# Reshaping a nanobody against an Azospirillum HNH nuclease domain protein

An aspartate projects from a helix of the target, an HNH nuclease domain-containing protein from Azospirillum, and all three binding loops (CDRs) of the starting nanobody meet around it. Nearby lie an exposed strand edge and a hydrophobic patch.

Target sequence: MPVTPDDARLMDVQQGGRCFFCDGPVGAKATFDHLIPQAYGGIDDPANVVLAHRRCNQRKDDRLPTDEELDRFFALRRSSRLGVWPPLRALRDGDEGADEEERWMTVAQAMARER

Starting nanobody: EVQLVESGGGLVQPGGSLRLSCAASGFSFSSDPWIHWVRRAPGKGEELVARILPKEGVTYYADSVKGRFTISADISKNTAYLQMNSLRVEDTAVYYCARGDYYVSGGYVDFGPDHWGQGTLVTVSS

The two are predicted to dock like this:
Amino acid sequence: MPVTPDDARLMDVQQGGRCFFCDGPVGAKATFDHLIPQAYGGIDDPANVVLAHRRCNQRKDDRLPTDEELDRFFALRRSSRLGVWPPLRALRDGDEGADEEERWMTVAQAMARER
Amino acid sequence: EVQLVESGGGLVQPGGSLRLSCAASGFSFSSDPWIHWVRRAPGKGEELVARILPKEGVTYYADSVKGRFTISADISKNTAYLQMNSLRVEDTAVYYCARGDYYVSGGYVDFGPDHWGQGTLVTVSS
């Protein structure tokens, strides 16, 4: 389900009013960053979304999240009703040193298992 | 009817202190909305000074005021405060209290205020 205002409030509280990527304060607006990008079949659901500056979101573009970003996301969502989308766990648990194609294949296989 | 009433503005010398108050009615701080202090200086746009979630106690400060200003809230009085210390001439502005909300639009969320007070003037001058 798409991010609701109540979901956005929880994300904002969890992130302390800060951008997920640079940890700098957000102003009056924040963009939704899909951690597994929609270009890779990432869902539009709070379990796959963080709040970010527009510029930081654009800088991330369509890349998959890094291991550090995944660890940060899981720490924020610990015991949260917003949850963590299982393909994000598969990506974190994937082979050390995997390149982007291998990481994408890990995501694709995990998404297939969710069906 | 949602209302926000600011008070506590005035004339103060550089280095001085002021405490602004924002009394809210028509909604409860226990519903945990963002409460903002926003300032508008002559010839300048709006600047978000500070914001707080009264129930959670989460705060944000603009870099220009961090370490000098403190936002707080008293849920039982439905009132927010801005303690302004070490005031500078560039802090001269009309200060507004505002209620923020969460408006989701396409690929982003807007935290912008949906209700504003009338403002209280703070003048820092020798």

Residues are numbered sequentially along each chain, not by an antibody scheme. All structures and outcomes here are computed predictions, and none has been tested by experiment.

That aspartate is target Asp12. It accepts hydrogen bonds from binder Trp34 and Tyr102 and forms a salt bridge with binder Arg51. In CDR3, the backbones of Gly107, Val109 and Phe111 pair with those of target Phe32, Ala30 and Ala28.

Each candidate makes one or two replacements in the binder and is compared with the parent sequence, the best design up to that point.

## CDR3 between the helix and the strand

The first candidate is Tyr102Val/Gly107Asn. Tyr102 lies along target Pro5, Ala8, Arg9 and Asp12, while Gly107 bonds to the backbone of target Phe32. The pair is predicted to be tolerated, with no real gain, so the parent sequence stays. Val102 reaches only Pro5, but Asn107 keeps the backbone pairing and adds a hydrogen bond and packing with Phe32. A gain at one position may offset a loss at the other.

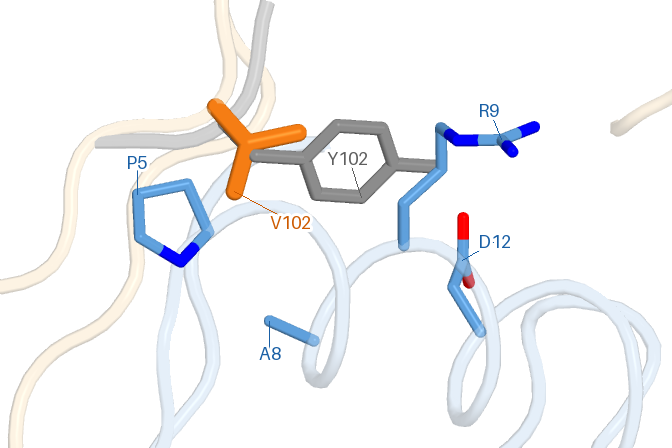
Tyr102Val, with the old side chain in gray, the new one in orange, and target Pro5, Ala8, Arg9 and Asp12 in blue. Only one of the repeated predictions is pictured each time, with dashes for its possible hydrogen bonds; the description keeps to bonds found in a majority of the models.

Next comes Val109Leu/Gly112Trp. Val109 sits in the hydrophobic patch of target Ala8, Ala30, Phe32 and Leu51, and Gly112 grazes target Ala28. This candidate scores below the parent sequence. The model cannot place it reliably, so its contacts are unknown, though either larger side chain could crowd the loop.

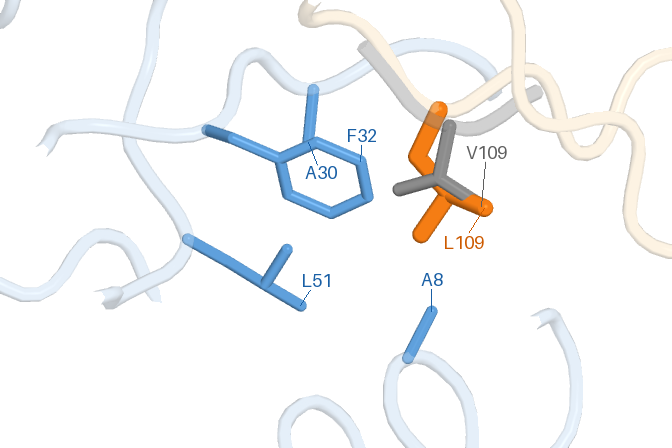
Val109Leu beside target Ala8, Ala30, Phe32 and Leu51.

Glu56Tyr/Val109Tyr changes the same valine along with a CDR2 glutamate that only brushes target Arg9 and Val13. The predicted effect is negative, and no dependable binding arrangement emerges. A tyrosine may be too large for the valine's place, but its effect cannot be separated from that of Tyr56.

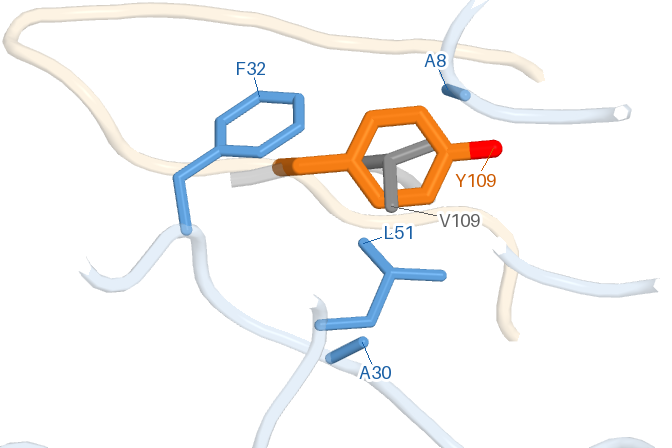
Val109Tyr with target Ala8, Ala30, Phe32 and Leu51.

Val109Ile, made alone, keeps valine's branching and adds a single carbon against that patch. The candidate is expected to be a weaker binder, and its position on the target is uncertain. Here the replacement is isolated, which suggests that valine already fills the available space.

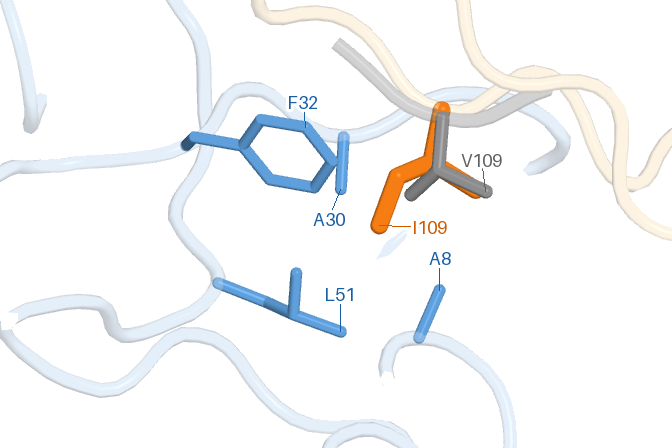
Val109Ile among target Ala8, Ala30, Phe32 and Leu51.

Trp34Thr/Val109Phe shortens the CDR1 residue that bonds to target Asp12 and brings an aromatic ring to the hydrophobic patch. By the model, it is less likely to bind. Without a trustworthy structure, crowding by the ring and loss of the hydrogen bond both remain plausible causes.

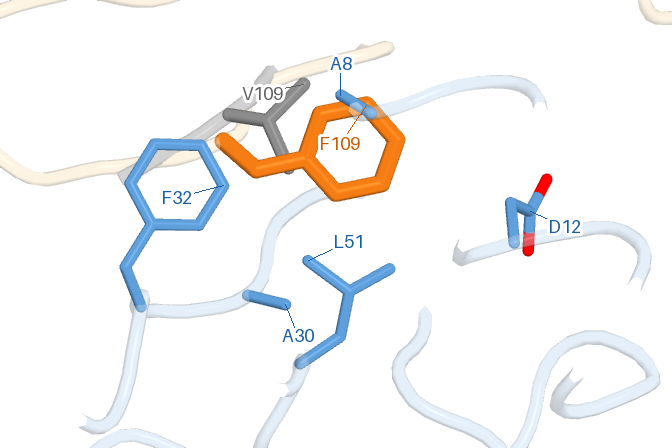
Val109Phe near target Ala8, Asp12, Ala30, Phe32 and Leu51.

## CDR2 and the tip of CDR3

Glu56Asp keeps the negative charge on a shorter side chain, at a position in faint contact with target Arg9 and Val13. It scores level with the parent sequence and is not kept. Asp56 does form a salt bridge with Arg9, but an exposed ion pair may barely repay the cost of displacing water.

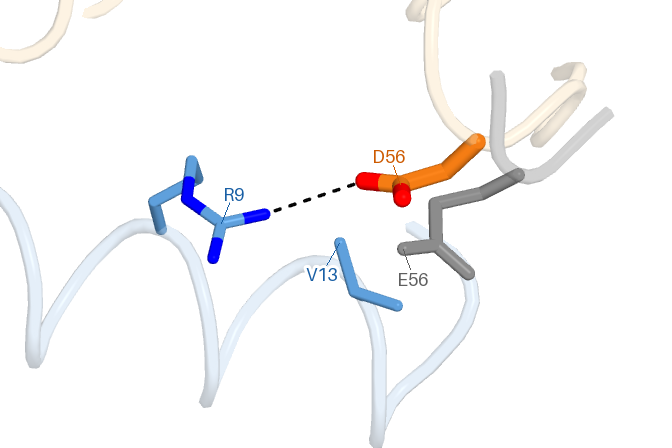
Glu56Asp beside target Arg9 and Val13.

In Val104Tyr/Gly107Asn, the valine being replaced rests on target Pro5 and Phe32, and the glycine pairs with the Phe32 backbone. The combination is predicted to be severely damaging, and the model finds no convincing complex. Because Asn107 appears in an earlier, tolerated candidate, the bulk of Tyr104 is the likelier cause, although it is not tested alone.

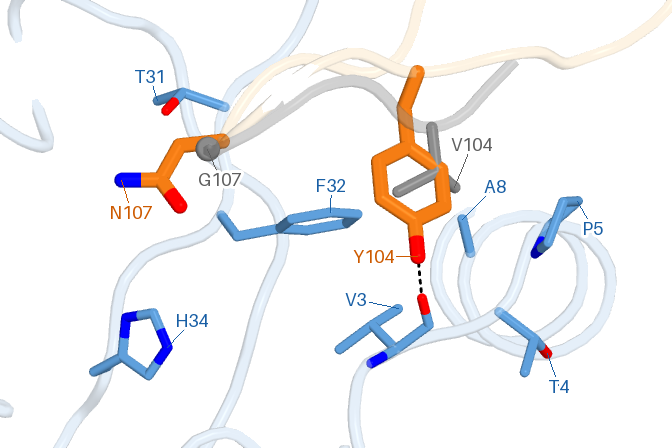
Val104Tyr/Gly107Asn with target residues including Pro5, Ala8, Thr31 and Phe32.

Gly106Ser/Val109Phe alters a glycine with no lasting target contact, together with the valine in the hydrophobic patch. It scores far below the parent sequence and cannot be docked with confidence. The result again fits a size limit at position 109, though serine could also disturb the turn of the loop.

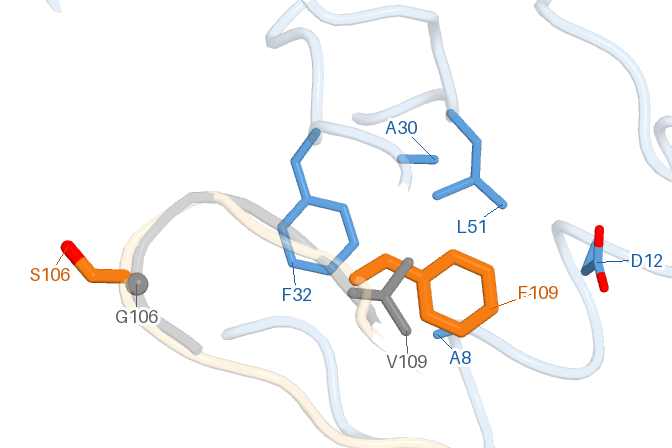
Gly106Ser/Val109Phe with target Ala8, Asp12, Ala30, Phe32 and Leu51.

Arg51Gln/Gly106Ser combines that same serine with replacement of the CDR2 arginine that pairs with target Asp12. The predicted effect is positive, and this candidate becomes the parent sequence. Gln51 exchanges the salt bridge for a hydrogen bond to the backbone of target Gly27, while Ser106 makes no consistent contact. Elsewhere, binder Lys66 no longer sits near the like-charged target Arg18, and some CDR3 packing on the strand is lost. The new bond and reduced repulsion may explain the gain, but neither replacement can take sole credit.

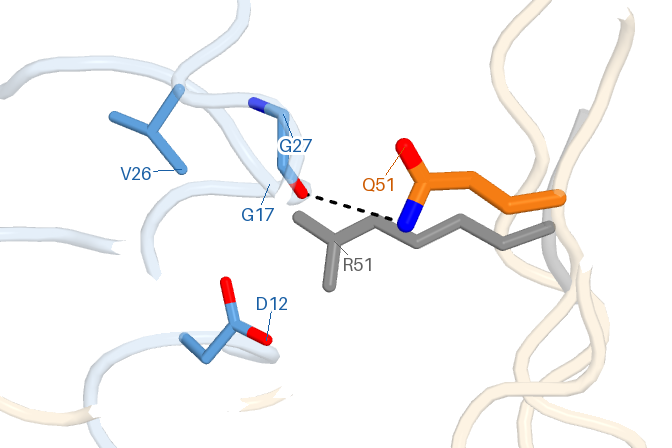
Arg51Gln among target Asp12, Gly17, Val26 and Gly27.

## The strand edge

In the new parent sequence, binder Gly112 makes a backbone hydrogen bond with target Ala28. With Gly112Pro, the nanobody is expected to be a much weaker binder, and its placement becomes unreliable. Proline has no amide hydrogen and restricts backbone angles, either of which could upset the pairing.

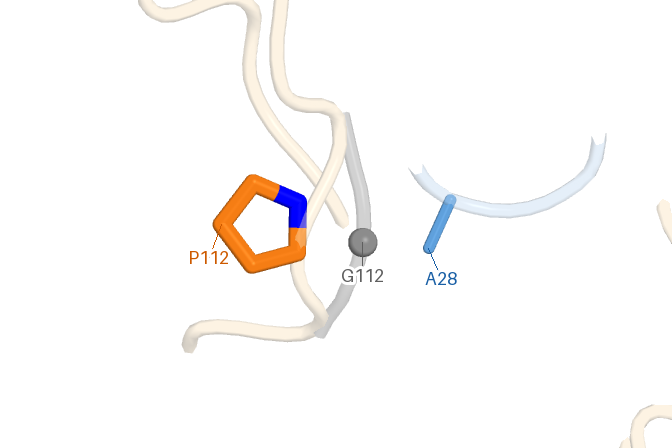
Gly112Pro next to target Ala28.

Tyr108Asn puts a small polar group in place of a ring that lies across target Lys29 and Thr31. The predicted effect is strongly negative, with no credible complex to inspect. The broad ring probably steadies CDR3 on the strand in a way that asparagine cannot.

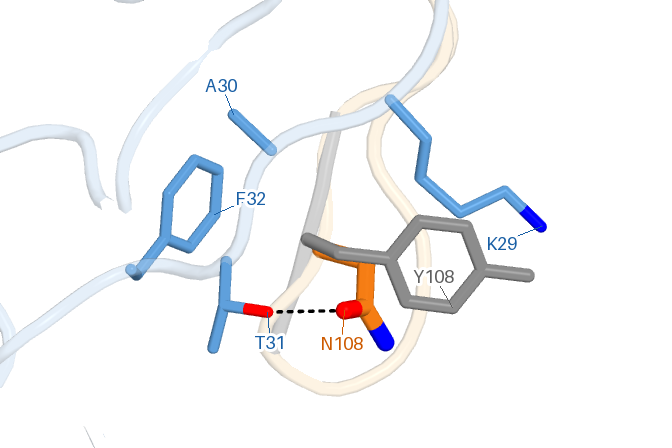
Tyr108Asn along target Lys29, Ala30, Thr31 and Phe32.

## CDR1 and CDR2 along the helix and adjoining loop

Val58Ile adds a carbon to a CDR2 side chain that leans on target Gly16. It scores far above the parent sequence and is carried forward. Ile58 touches the same glycine, so the contacts do not explain the size of the gain. Closer packing against the exposed backbone is one possibility.

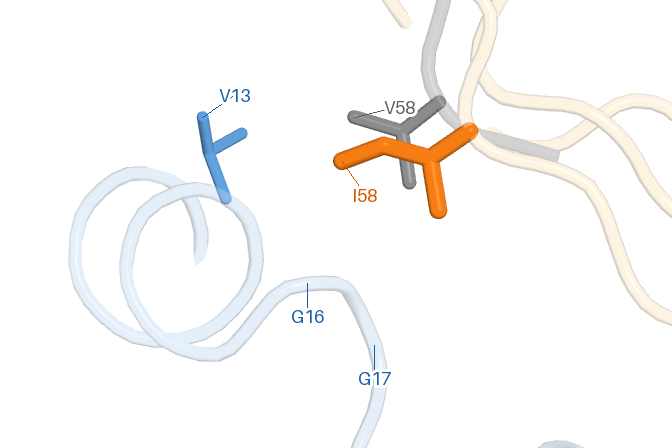
Val58Ile near target Val13, Gly16 and Gly17.

Asp32Tyr replaces the CDR1 aspartate that forms a salt bridge with target Arg9. By the model, this candidate is less likely to bind, and the aspartate stays. Tyr32 still lies against Arg9, but packing apparently does not make up for the lost charge pairing.

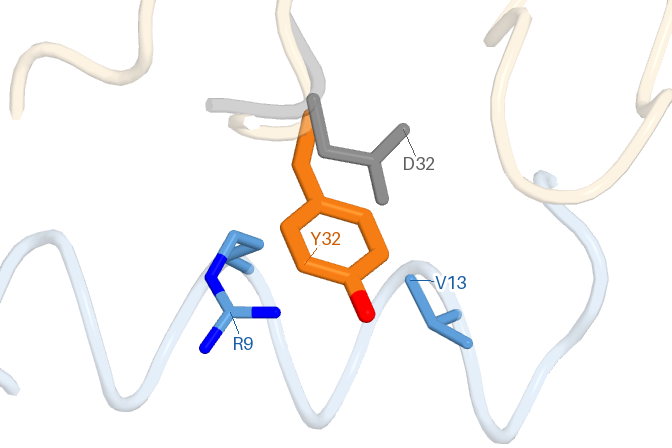
Asp32Tyr beside target Arg9 and Val13.

Trp34Tyr/Asp114Ser changes an aromatic hydrogen bond donor to target Asp12, plus a CDR3 aspartate with no persistent target contact. The pair is predicted to be advantageous, and both replacements join the parent sequence. Tyr34 keeps the hydrogen bond and also presses against Asp12, while binder Tyr60 and Phe111 gain contact with target Gly27 and Lys29, respectively. The smaller ring may let the loops settle closer, though Ser114 could contribute indirectly.

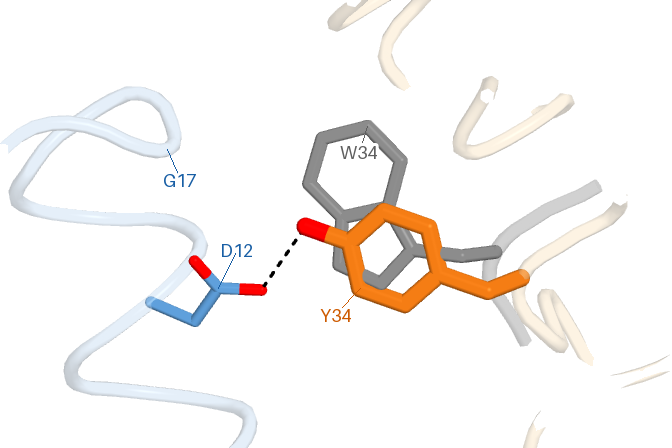
Trp34Tyr with target Asp12 and Gly17.

## Around target Gly27 and across to the helix

Glu56Arg/Phe111Leu involves a glutamate now resting on target Val13 and a phenylalanine that covers target Val26 through Lys29. The candidate is expected to be a far weaker binder. Arg56 gains a hydrogen bond to the Val13 backbone and contact with target Gly16, whereas Leu111 keeps its backbone bond but touches only Ala28. The salt bridge from binder Asp32 to target Arg9 also disappears, as does the contact of binder Val109 with target Leu51. Both the missing ring and a positive charge near Arg9 could be responsible.

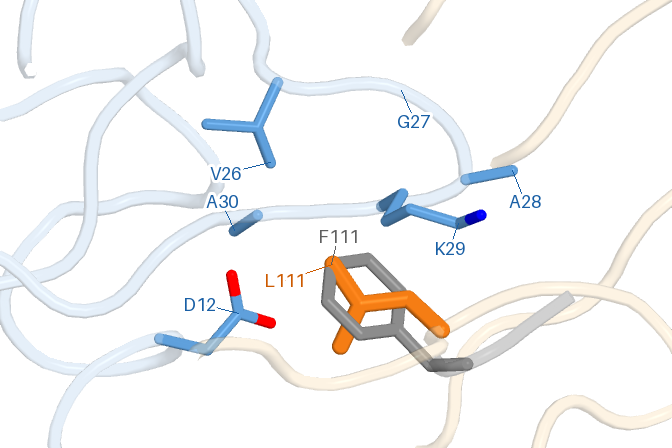
Phe111Leu with target Asp12 and the stretch from Val26 to Ala30.

Gln51Asp/Tyr108Glu introduces two acids, one for the glutamine bonded to target Gly27 and one for the tyrosine over target Lys29 and Thr31. It scores far below the parent sequence. Glu108 keeps those contacts and forms salt bridges with target Lys29 and Arg54, but Asp51 loses the hydrogen bond and hardly reaches Gly27. The new ion pairs seem unable to compensate for the lost bond, the lost ring, or both.

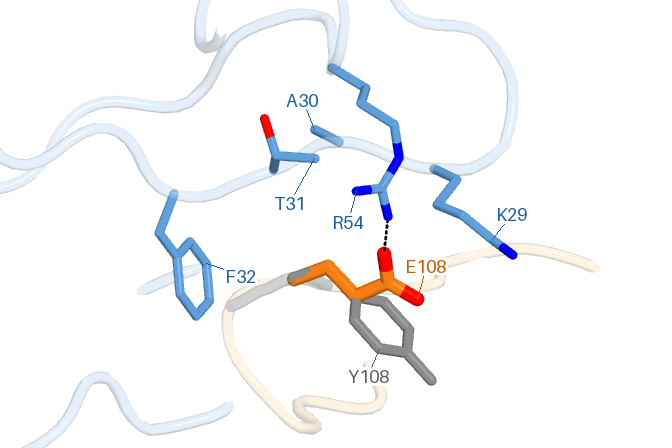
Tyr108Glu with target residues including Lys29, Thr31 and Arg54.

Gln51Glu changes the amide that bonds to target Gly27 into an acid of nearly identical shape. This single replacement is predicted to be highly damaging. Glu51 still touches Gly27, but the hydrogen bond is gone. A likely reason is that a carboxylate cannot donate to a backbone carbonyl, and it may also repel target Asp12.

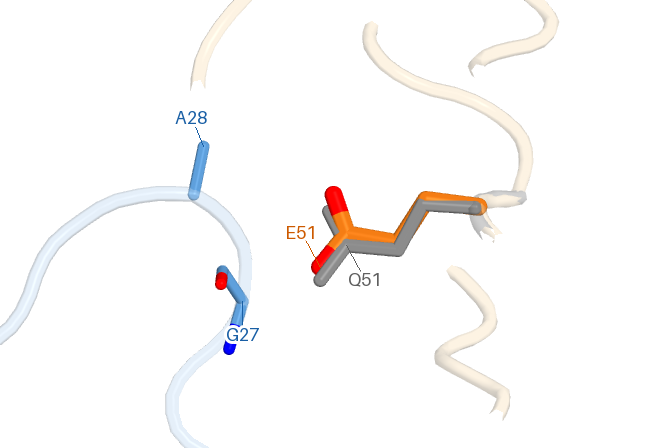
Gln51Glu beside target Gly27 and Ala28.

Tyr102Thr/Val109Trp shrinks the tyrosine lying along the target helix and enlarges the valine in the hydrophobic patch. The model rates it much less likely to bind and gives it no reliable position. Tryptophan probably overfills the patch, and threonine may give up helix contacts as well.

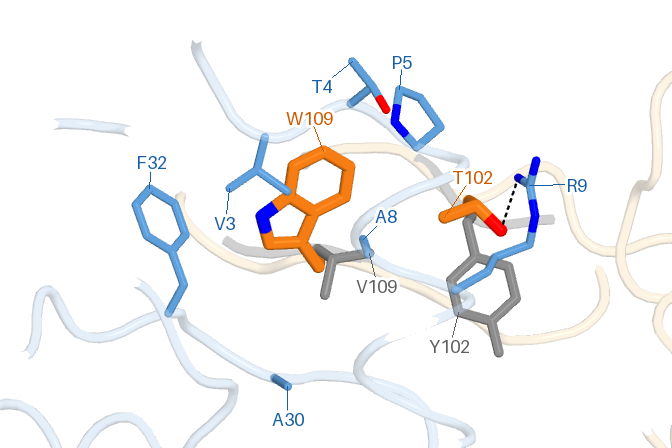
Tyr102Thr/Val109Trp with target residues including Pro5, Ala8, Arg9, Ala30 and Phe32.

## The whole interface

The best design carries Trp34Tyr/Arg51Gln/Val58Ile/Gly106Ser/Asp114Ser. It scores far above the starting nanobody, and its interface is predicted with confidence.

Final sequence: EVQLVESGGGLVQPGGSLRLSCAASGFSFSSDPYIHWVRRAPGKGEELVAQILPKEGITYYADSVKGRFTISADISKNTAYLQMNSLRVEDTAVYYCARGDYYVSSGYVDFGPSHWGQGTLVTVSS

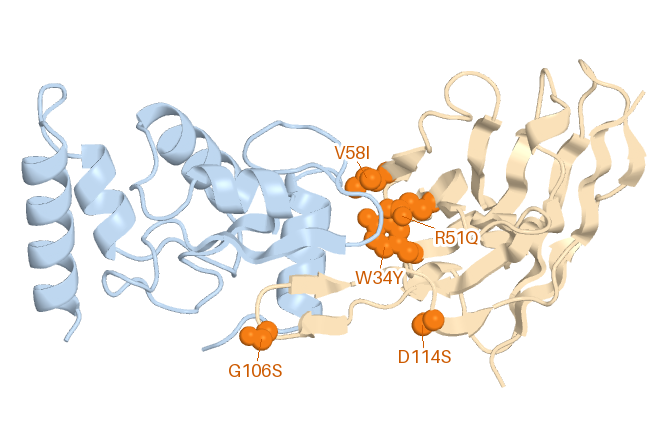
The final complex, with the target in pale blue, the binder in pale orange and the side chains that differ from the start as orange spheres.

The predictions favor a CDR3 whose backbone pairs with target Ala28, Ala30 and Phe32. They support keeping Tyr108 over the strand, valine at 109 and glycine at 112, and, on the evidence of paired replacements only, Val104 and Phe111. Binder Tyr102 covers the helix, although valine is tolerated there alongside Asn107.

In the other loops, the model prefers Asp32 opposite target Arg9, neutral Gln51 bonding to target Gly27, and Ile58 against target Gly16. Tyr34, introduced together with Ser114, supplies an aromatic hydrogen bond donor for target Asp12.

The predictions argue against anything larger than valine at binder position 109, proline at 112, asparagine at 108 and an acid at 51. They also give little reason to chase extra salt bridges: this site appears to favor closely fitting side chains and hydrogen bonds to its exposed backbone.